# A nanobody against an acidic thioredoxin-like domain

How do you grip a surface where carboxylates sit right beside greasy side chains? The acidic groups are comfortable in water and need polar partners if buried, while their hydrophobic neighbours favor a close nonpolar cover. That was the problem posed by this site on the thioredoxin-like fold domain-containing protein from Methanococcus voltae. All the structures and effects on binding described here came from computer prediction, not from experiments.

The target sequence: MSSKLVFKVYGLGCASCNKLFKDLNDAISDLKEAELKDYETEVLKVEDPKEIFKDVLNIPGLAINDEIMFEQEKPDKKQLIELIKEYLATEN

The starting nanobody: QVQLQESGGGLVQAGGSLRLSCAASGITIIRAILAWYRQTPGKQRERIAIIRRNGRTRYVDSVKGRFTISRDDAKNTMYLQMNSLIPEDTAVYYCNLFVFARGSWQHFWGRGTQVTVSS

Backbone model:
């Protein structure tokens, strides 16, 4: 049985926000045959200011399944891999 | 400096109840995932309850329906209500706070509080 993870990247198209989006997709790709092999994943950009500021005060930000993981940070690919691994451990 | 202080442990007869508290200082719990662990001598700590920022909870099967984790962000405190206690619940109980910040997961632990359930 597959579970689904929806990643929301909050940003207004700035360089930091675009880098976060890229690094997140790369992190997911690296985990696809490992920790994420039984998960369906979707990555969404949230770029409408009205929708962004319902959820976070500062960008860039990330949510997984509507739980805000951070805001005003830009973890690199390695750090995002560790974020995802621990998130999955706490869901089990 | 971050400190977590457990309270409310002690000796109780089987069938009884206890409420554990964990007060945090030096960090707000608002942005954290909170958990209770327990440990018996010679065994590894076991996470028995977790509550996320959005209030979603999970429990191991051995405590489901008997234990309730909760959080009071305004008081910077989390709780574990333990009902219908059995001798197998005897352990040191630890509160745990963890949050993703500054590029990594950061974990903080209390010193533990003993719960002893007599038959």
């Amino acid at each position: 049985m597959s579970s689904k993870l929806v990643f929301k990247v909050y940003g207004l198209g700035c360089a930091s926000c675009n880098k976060l989006f890229k690094d997140l997709n790369d992190a997911i790709s690296d985990l696809k045959e490992a920790e994420l092999k039984d998960y369906e994943t979707e990555v969404l950009k949230v770029e409408d200011p009205k929708e962004i500021f319902k959820d976070v005060l500062n960008i860039p930000g990330l949510a997984i399944n509507d739980e805000i993981m951070f805001e005003q940070e830009k973890p690199d690919k390695k750090q995002l891999i560790e974020l995802i691994k621990e998130y999955l451990a706490t869901e089990n | 400096q971050v400190q977590l202080q457990e309270s409310g442990g002690g000796l109780v007869q089987a069938g009884g109840s206890l409420r554990l508290s964990c007060a945090a200082s030096g960090i707000t719990i608002i942005r954290a995932i909170l958990a209770w662990y327990r440990q018996t001598p010679g065994k590894q700590r076991e996470r028995i309850a977790i509550i996320r920022r959005n209030g979603r909870t999970r429990y191991v099967d051995s405590v489901k329906g008997r234990f309730t984790i909760s959080r009071d962000d305004a008081k910077n405190t989390m709780y574990l209500q333990m009902n219908s206690l059995i001798p197998e619940d005897t352990a040191v109980y630890y509160c745990n706070l963890f949050v993703f910040a500054r590029g990594s997961w950061q974990h903080f632990w209390g010193r533990g509080t003993q719960v002893t359930v007599s038959s």

Residues are numbered sequentially along each chain, without an antibody numbering scheme.

At the start, the binder's CDR2 offered arginines to the target's E67 and E91. From CDR3, the binder's F100 and W105 met around the target's L83, while the loop backbone hydrogen-bonded to its E73. A script chose the swaps, and each design was built on the running best and compared with it.

## G to S at position 103

The binder's G103, in CDR3, hydrogen-bonded through its backbone to E73 in a target loop. With serine there, binding was expected to stay about the same, so the starting design stood. Serine kept that bond, added a side-chain hydrogen bond to E73 and touched the target's P75. Elsewhere, the binder's R56 lost its salt bridge to E67, which may have offset any gain.

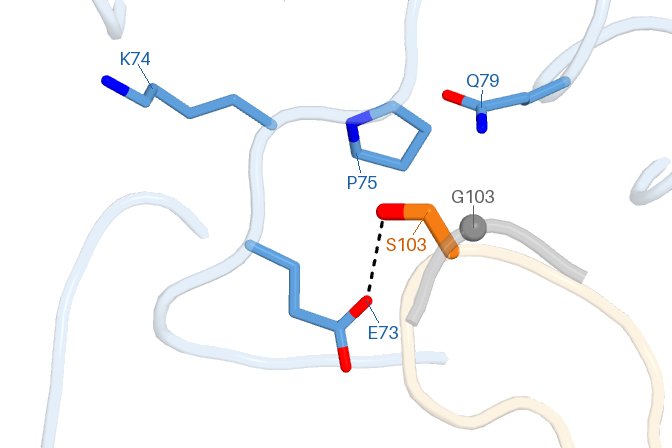
G to S at position 103, with the old side chain gray, the new one orange, and target residues E73, K74, P75 and Q79 blue. In every panel, a dashed line is a polar contact in that particular model; the description keeps to bonds found in a majority of the models.

## G to L at position 103

The same glycine, with its backbone bond to E73, next became leucine. This was expected to make little difference, and glycine stayed. Leucine preserved the bond and lay against the target's P75 and Q79. Since small polar and larger greasy replacements fared alike, the backbone probably mattered more here than the side chain.

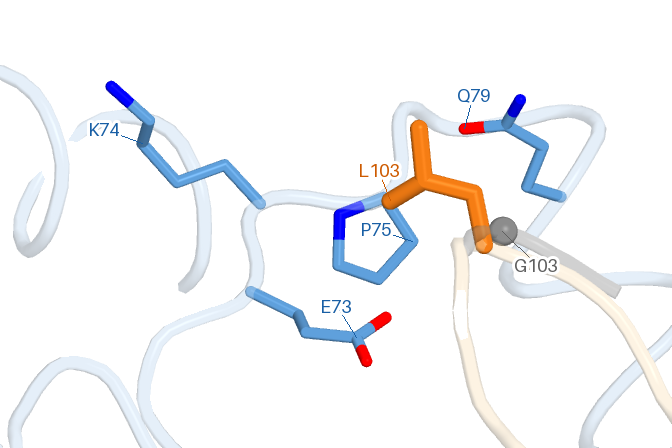
G to L at position 103, beside target residues E73, K74, P75 and Q79.

## A to S at position 101

The binder's A101, also in CDR3, only grazed the target's E73. Serine was expected neither to help nor to hurt, and was not kept. It brushed E73 just as lightly, so its hydroxyl apparently found no useful partner.

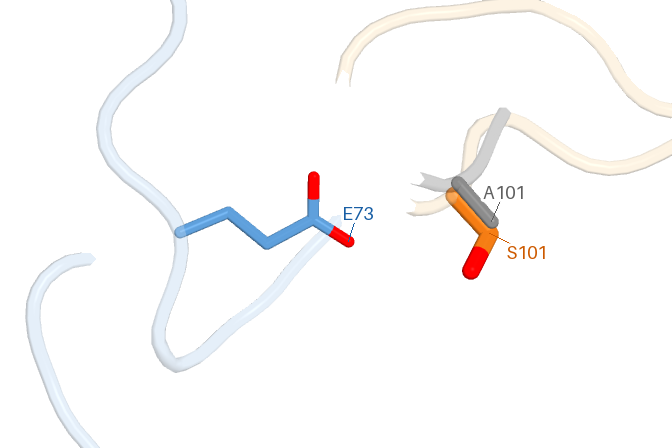
A to S at position 101, near the target's E73.

## R to N at position 58

In CDR2, the binder's R58 formed a salt bridge with the target's E91 and hydrogen-bonded to its backbone. No real change in binding was expected from asparagine, and the running best held. The shorter, neutral side chain hardly reached the target's T90, E91 and N92. Perhaps the bridge was dispensable because the binder's R52 and R56 also paired with E91.

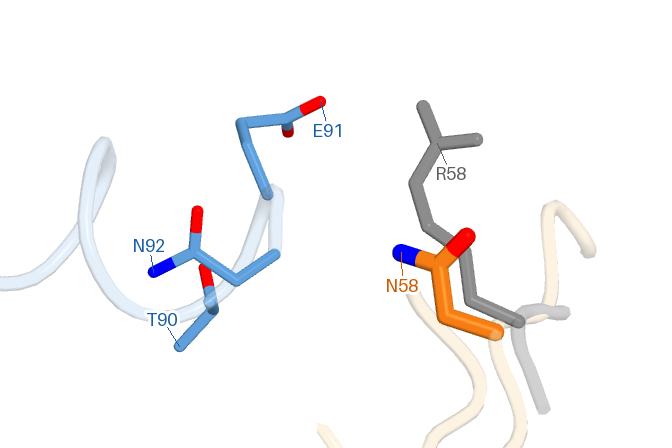
R to N at position 58, with target residues T90, E91 and N92.

## R to Q at position 53

The binder's R53, in CDR2, hydrogen-bonded to the backbone of I68 on a target strand. The swap to glutamine was expected to help, and this design became the running best.

Q53 retained that bond, added one from its own backbone to the target's E67, and nestled against E67 and I68. The binder's R31 also settled onto I68, although R56 gave up its salt bridge to E67. Arginine had formed no salt bridge here, so a shorter neutral amide plausibly did the same job with a closer fit.

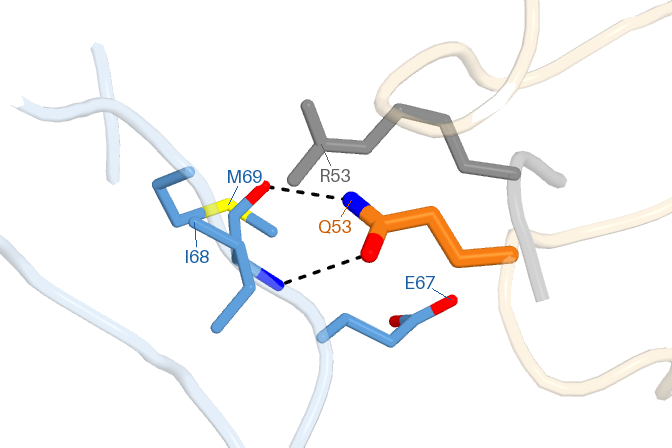
R to Q at position 53, alongside target residues E67, I68 and M69.

## A to P at position 101

Back in CDR3, A101, with its glancing touch on the target's E73, became proline. This swap was expected to hurt badly and was discarded.

Proline itself still skimmed E73, but the binder's neighbouring R102 lost its backbone hydrogen bond to that residue. Farther off, the binder's R52 and N54 lost their packing on the target's Y87 and E67, respectively. Serine had been tolerated, so the likely culprit was proline's ring, which restricts the backbone and removes its amide hydrogen.

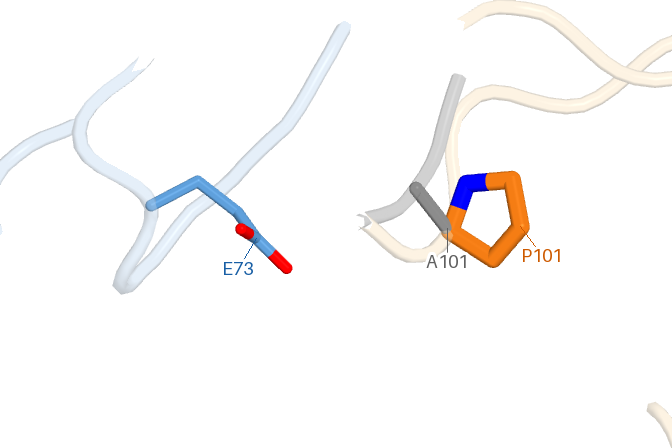
A to P at position 101, near the target's E73.

## F to V at position 100

The binder's F100, in CDR3, rested on a hydrophobic patch formed by the target's F70, P75 and L83. Valine was expected to hurt, so phenylalanine remained. The smaller side chain reached F70 and L83 but no longer P75, and the binder's W105 lost a hydrogen bond to the backbone of the target's E82. Valine was presumably too short to cover the patch.

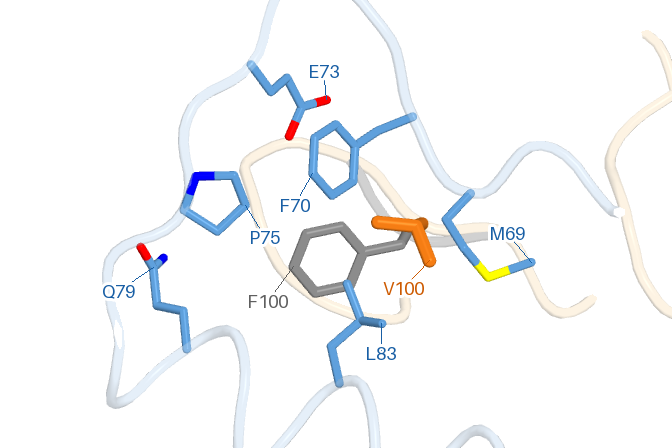
V replacing F at position 100, among target residues M69, F70, E73, P75, Q79 and L83.

## V to L at position 99

Next door, the binder's V99 had no consistent contact with the target. Leucine was expected to help and was carried forward, joining Q53 in the running best. It made no consistent contact either, and the binder's I33 stopped packing against the target's T90. The contacts did not explain the gain, though leucine may have supported the shape of CDR3.

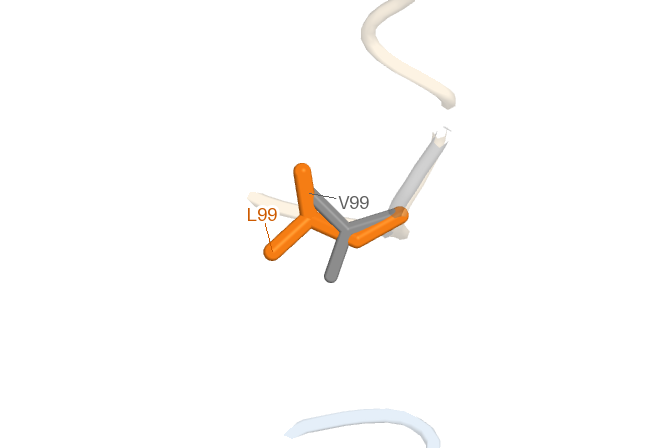
V to L at position 99, with no target residue close enough to be drawn.

## R to K at position 58

In the running best, the binder's R58 lay against the target's E91 and hydrogen-bonded to the backbones of E91 and N92. Lysine was expected to leave binding much as it was, and arginine stayed. K58 kept only the bond to the E91 backbone. Together with the asparagine design, this suggested that the position contributed less than its contacts implied.

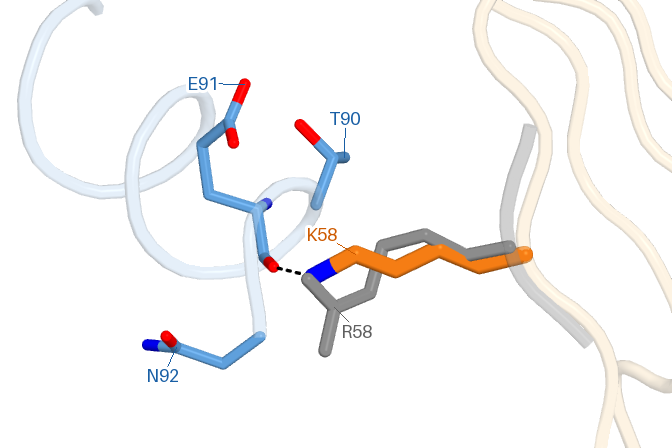
R to K at position 58, with target residues T90, E91 and N92.

## L to M at position 34

The binder's L34, in CDR1, made no lasting contact with the target. From methionine, no appreciable effect was expected, and the swap was set aside. It too stayed clear of the target, and one hydrophobic side chain probably just stood in for another.

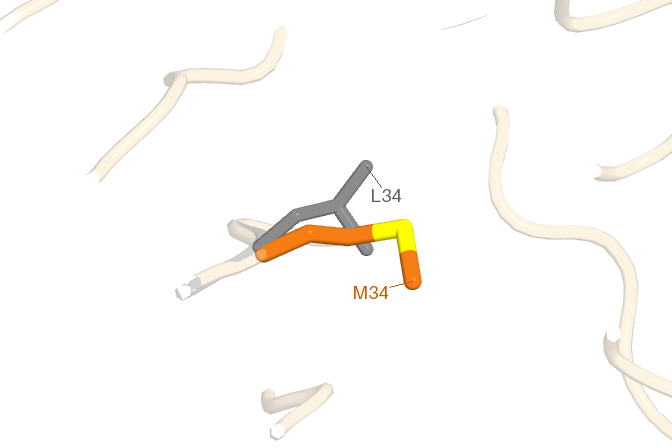
L to M at position 34, with no target residue near enough to appear.

## R to K at position 31

Also in CDR1, the binder's R31 hydrogen-bonded to the backbone of the target's D55, leaned on I68 and formed a salt bridge with E71. The swap to lysine was expected to hurt and was dropped.

Only the salt bridge survived. Charge alone therefore seemed insufficient: arginine's broad, flat guanidinium group can donate hydrogen bonds in several directions and lie against a neighbour, which lysine's compact tip does less well.

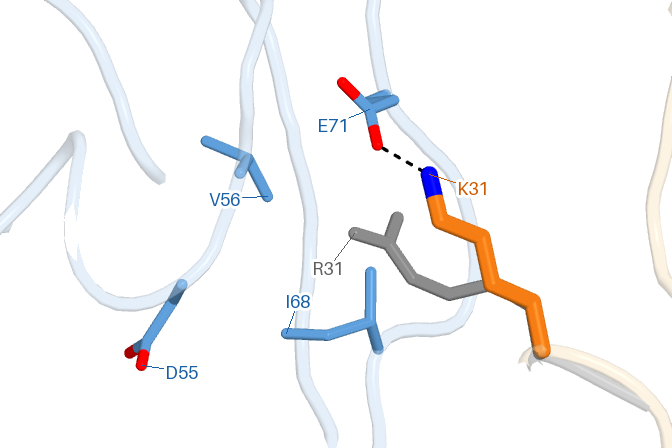
R to K at position 31, among target residues D55, V56, I68 and E71.

## I to Q at position 50

The binder's I50, in CDR2, sat against T90 on a target helix. With glutamine, binding was expected to be roughly unchanged, and the running best stood. Q50 hydrogen-bonded to the T90 backbone, as did the binder's R52, while W105 lost its bond to the backbone of the target's E82. These and other shifts may have cancelled out.

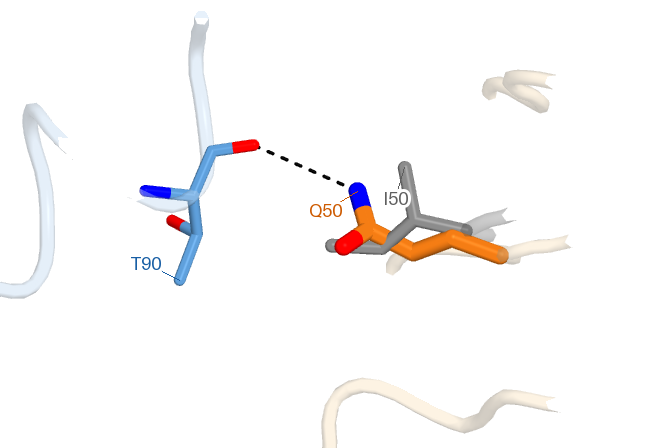
I to Q at position 50, next to the target's T90.

## I to S at position 33

By this stage the binder's I33, in CDR1, made only faint contact with the target's T90. Serine was expected to help, and it entered the running best alongside Q53 and L99. S33 just brushed the target's E67, so the contacts offered no clear explanation. Possibly a small polar group suited this acidic neighbourhood better than an underused greasy one.

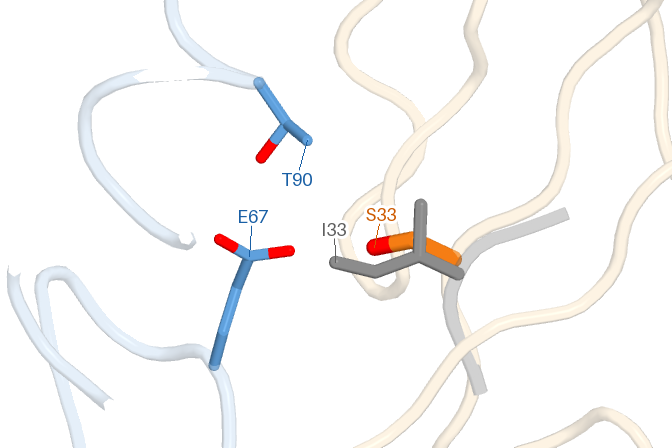
I to S at position 33, with target residues E67 and T90.

## W to R at position 105

The binder's W105, in CDR3, lay along a target helix, against L83, E86 and Y87, and hydrogen-bonded to the backbone at E82 and L83. Arginine was expected to hurt severely, and tryptophan was retained.

R105 touched E86 and formed a salt bridge with it, but lost the other contacts. Even on an acidic helix, an exposed ion pair apparently could not replace an indole ring that combined broad packing with hydrogen bonding.

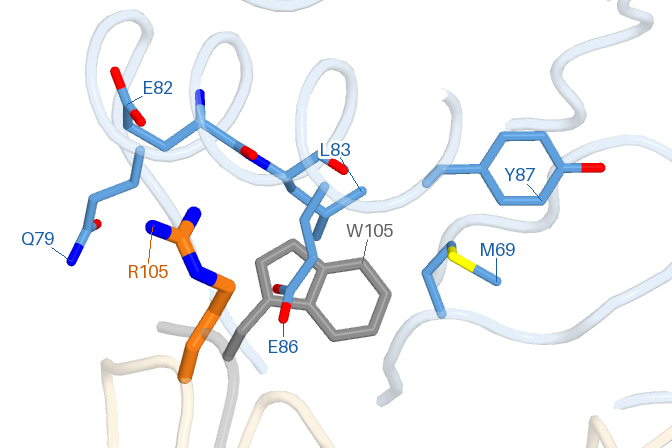
W to R at position 105, facing target residues M69, Q79, E82, L83, E86 and Y87.

## I to L at position 50

The binder's I50, still resting on the target's T90, was exchanged for its isomer. Leucine was expected to have little effect and was not adopted. It scarcely met T90. With glutamine also tolerated, exact packing here seemed to count for little.

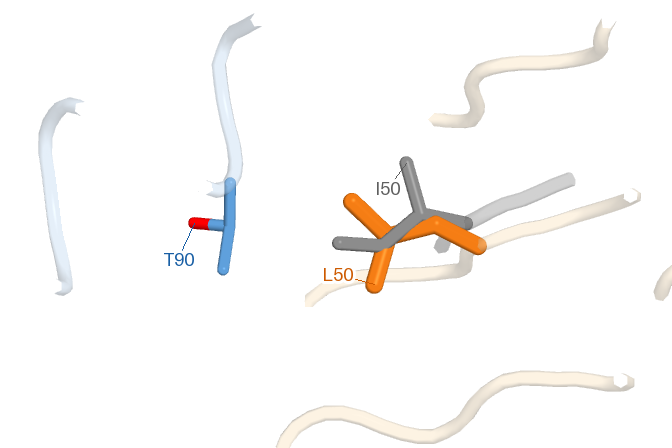
I to L at position 50, next to the target's T90.

## F to H at position 100

The binder's F100, covering the target's F70, P75 and L83, now became histidine. This was expected to hurt a great deal, and the running best was unchanged. Histidine held on to L83 alone. Valine had stayed greasy but lost reach, whereas histidine kept a ring but made it smaller and polar. The patch likely needed both size and hydrophobicity.

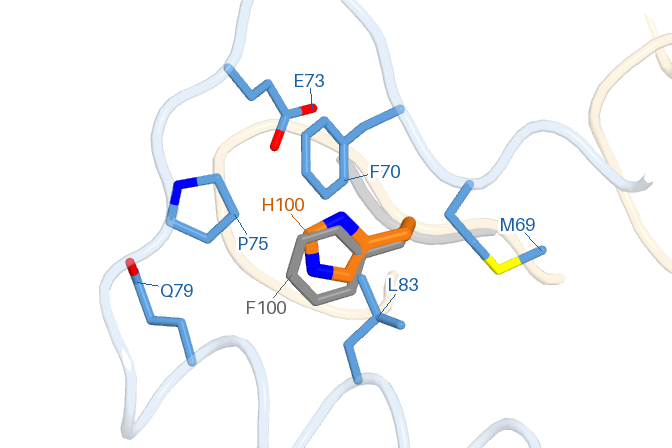
F to H at position 100, among target residues M69, F70, E73, P75, Q79 and L83.

## F to Y at position 98

The binder's F98, in CDR3, pressed against the target's T90. Tyrosine was expected to hurt, so it was not kept. Its ring met T90 as before, and the contacts left the loss unexplained. The added hydroxyl may have been partly buried without a partner.

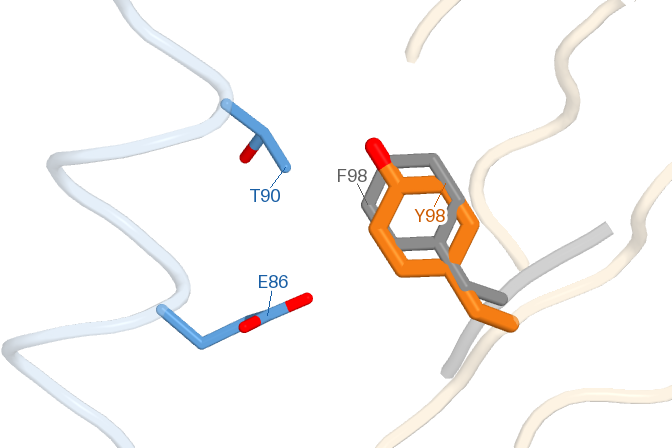
F to Y at position 98, with target residues E86 and T90.

## The resulting nanobody

The best design overall carried three swaps: R to Q at position 53, V to L at position 99 and I to S at position 33. It was expected to bind far better than the start, and its interface was predicted with confidence.

Its sequence: QVQLQESGGGLVQAGGSLRLSCAASGITIIRASLAWYRQTPGKQRERIAIIRQNGRTRYVDSVKGRFTISRDDAKNTMYLQMNSLIPEDTAVYYCNLFLFARGSWQHFWGRGTQVTVSS

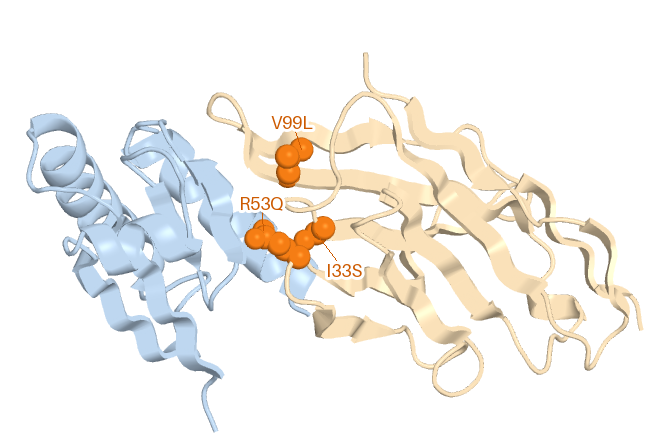
The whole final complex, with the target pale blue, the binder pale orange and the side chains that differ from the start as orange spheres.

## What this target wants

The predictions favored large aromatics in the binder's CDR3: phenylalanine at 100 over the target's F70, P75 and L83, tryptophan at 105 along the helix, and phenylalanine at 98 against T90. They also favored arginine at binder position 31, spanning the target's D55, I68 and E71, and neutral glutamine at 53 beside the strand. Leucine at 99 and serine at 33 were preferred for less clear reasons.

The binder's R52, bridging the target's E67 and E91, and H107, bonded to E86, persisted in the final model but were never varied. Binder positions 34, 50, 58 and 103 tolerated the replacements tried.

The predictions argued against proline at 101, a smaller or more polar side chain at 100, tyrosine at 98, lysine at 31 and arginine at 105. For all its acidity, this site favored a binder that covered its hydrophobic patches and hydrogen-bonded to its backbone over one that simply offered more positive charge.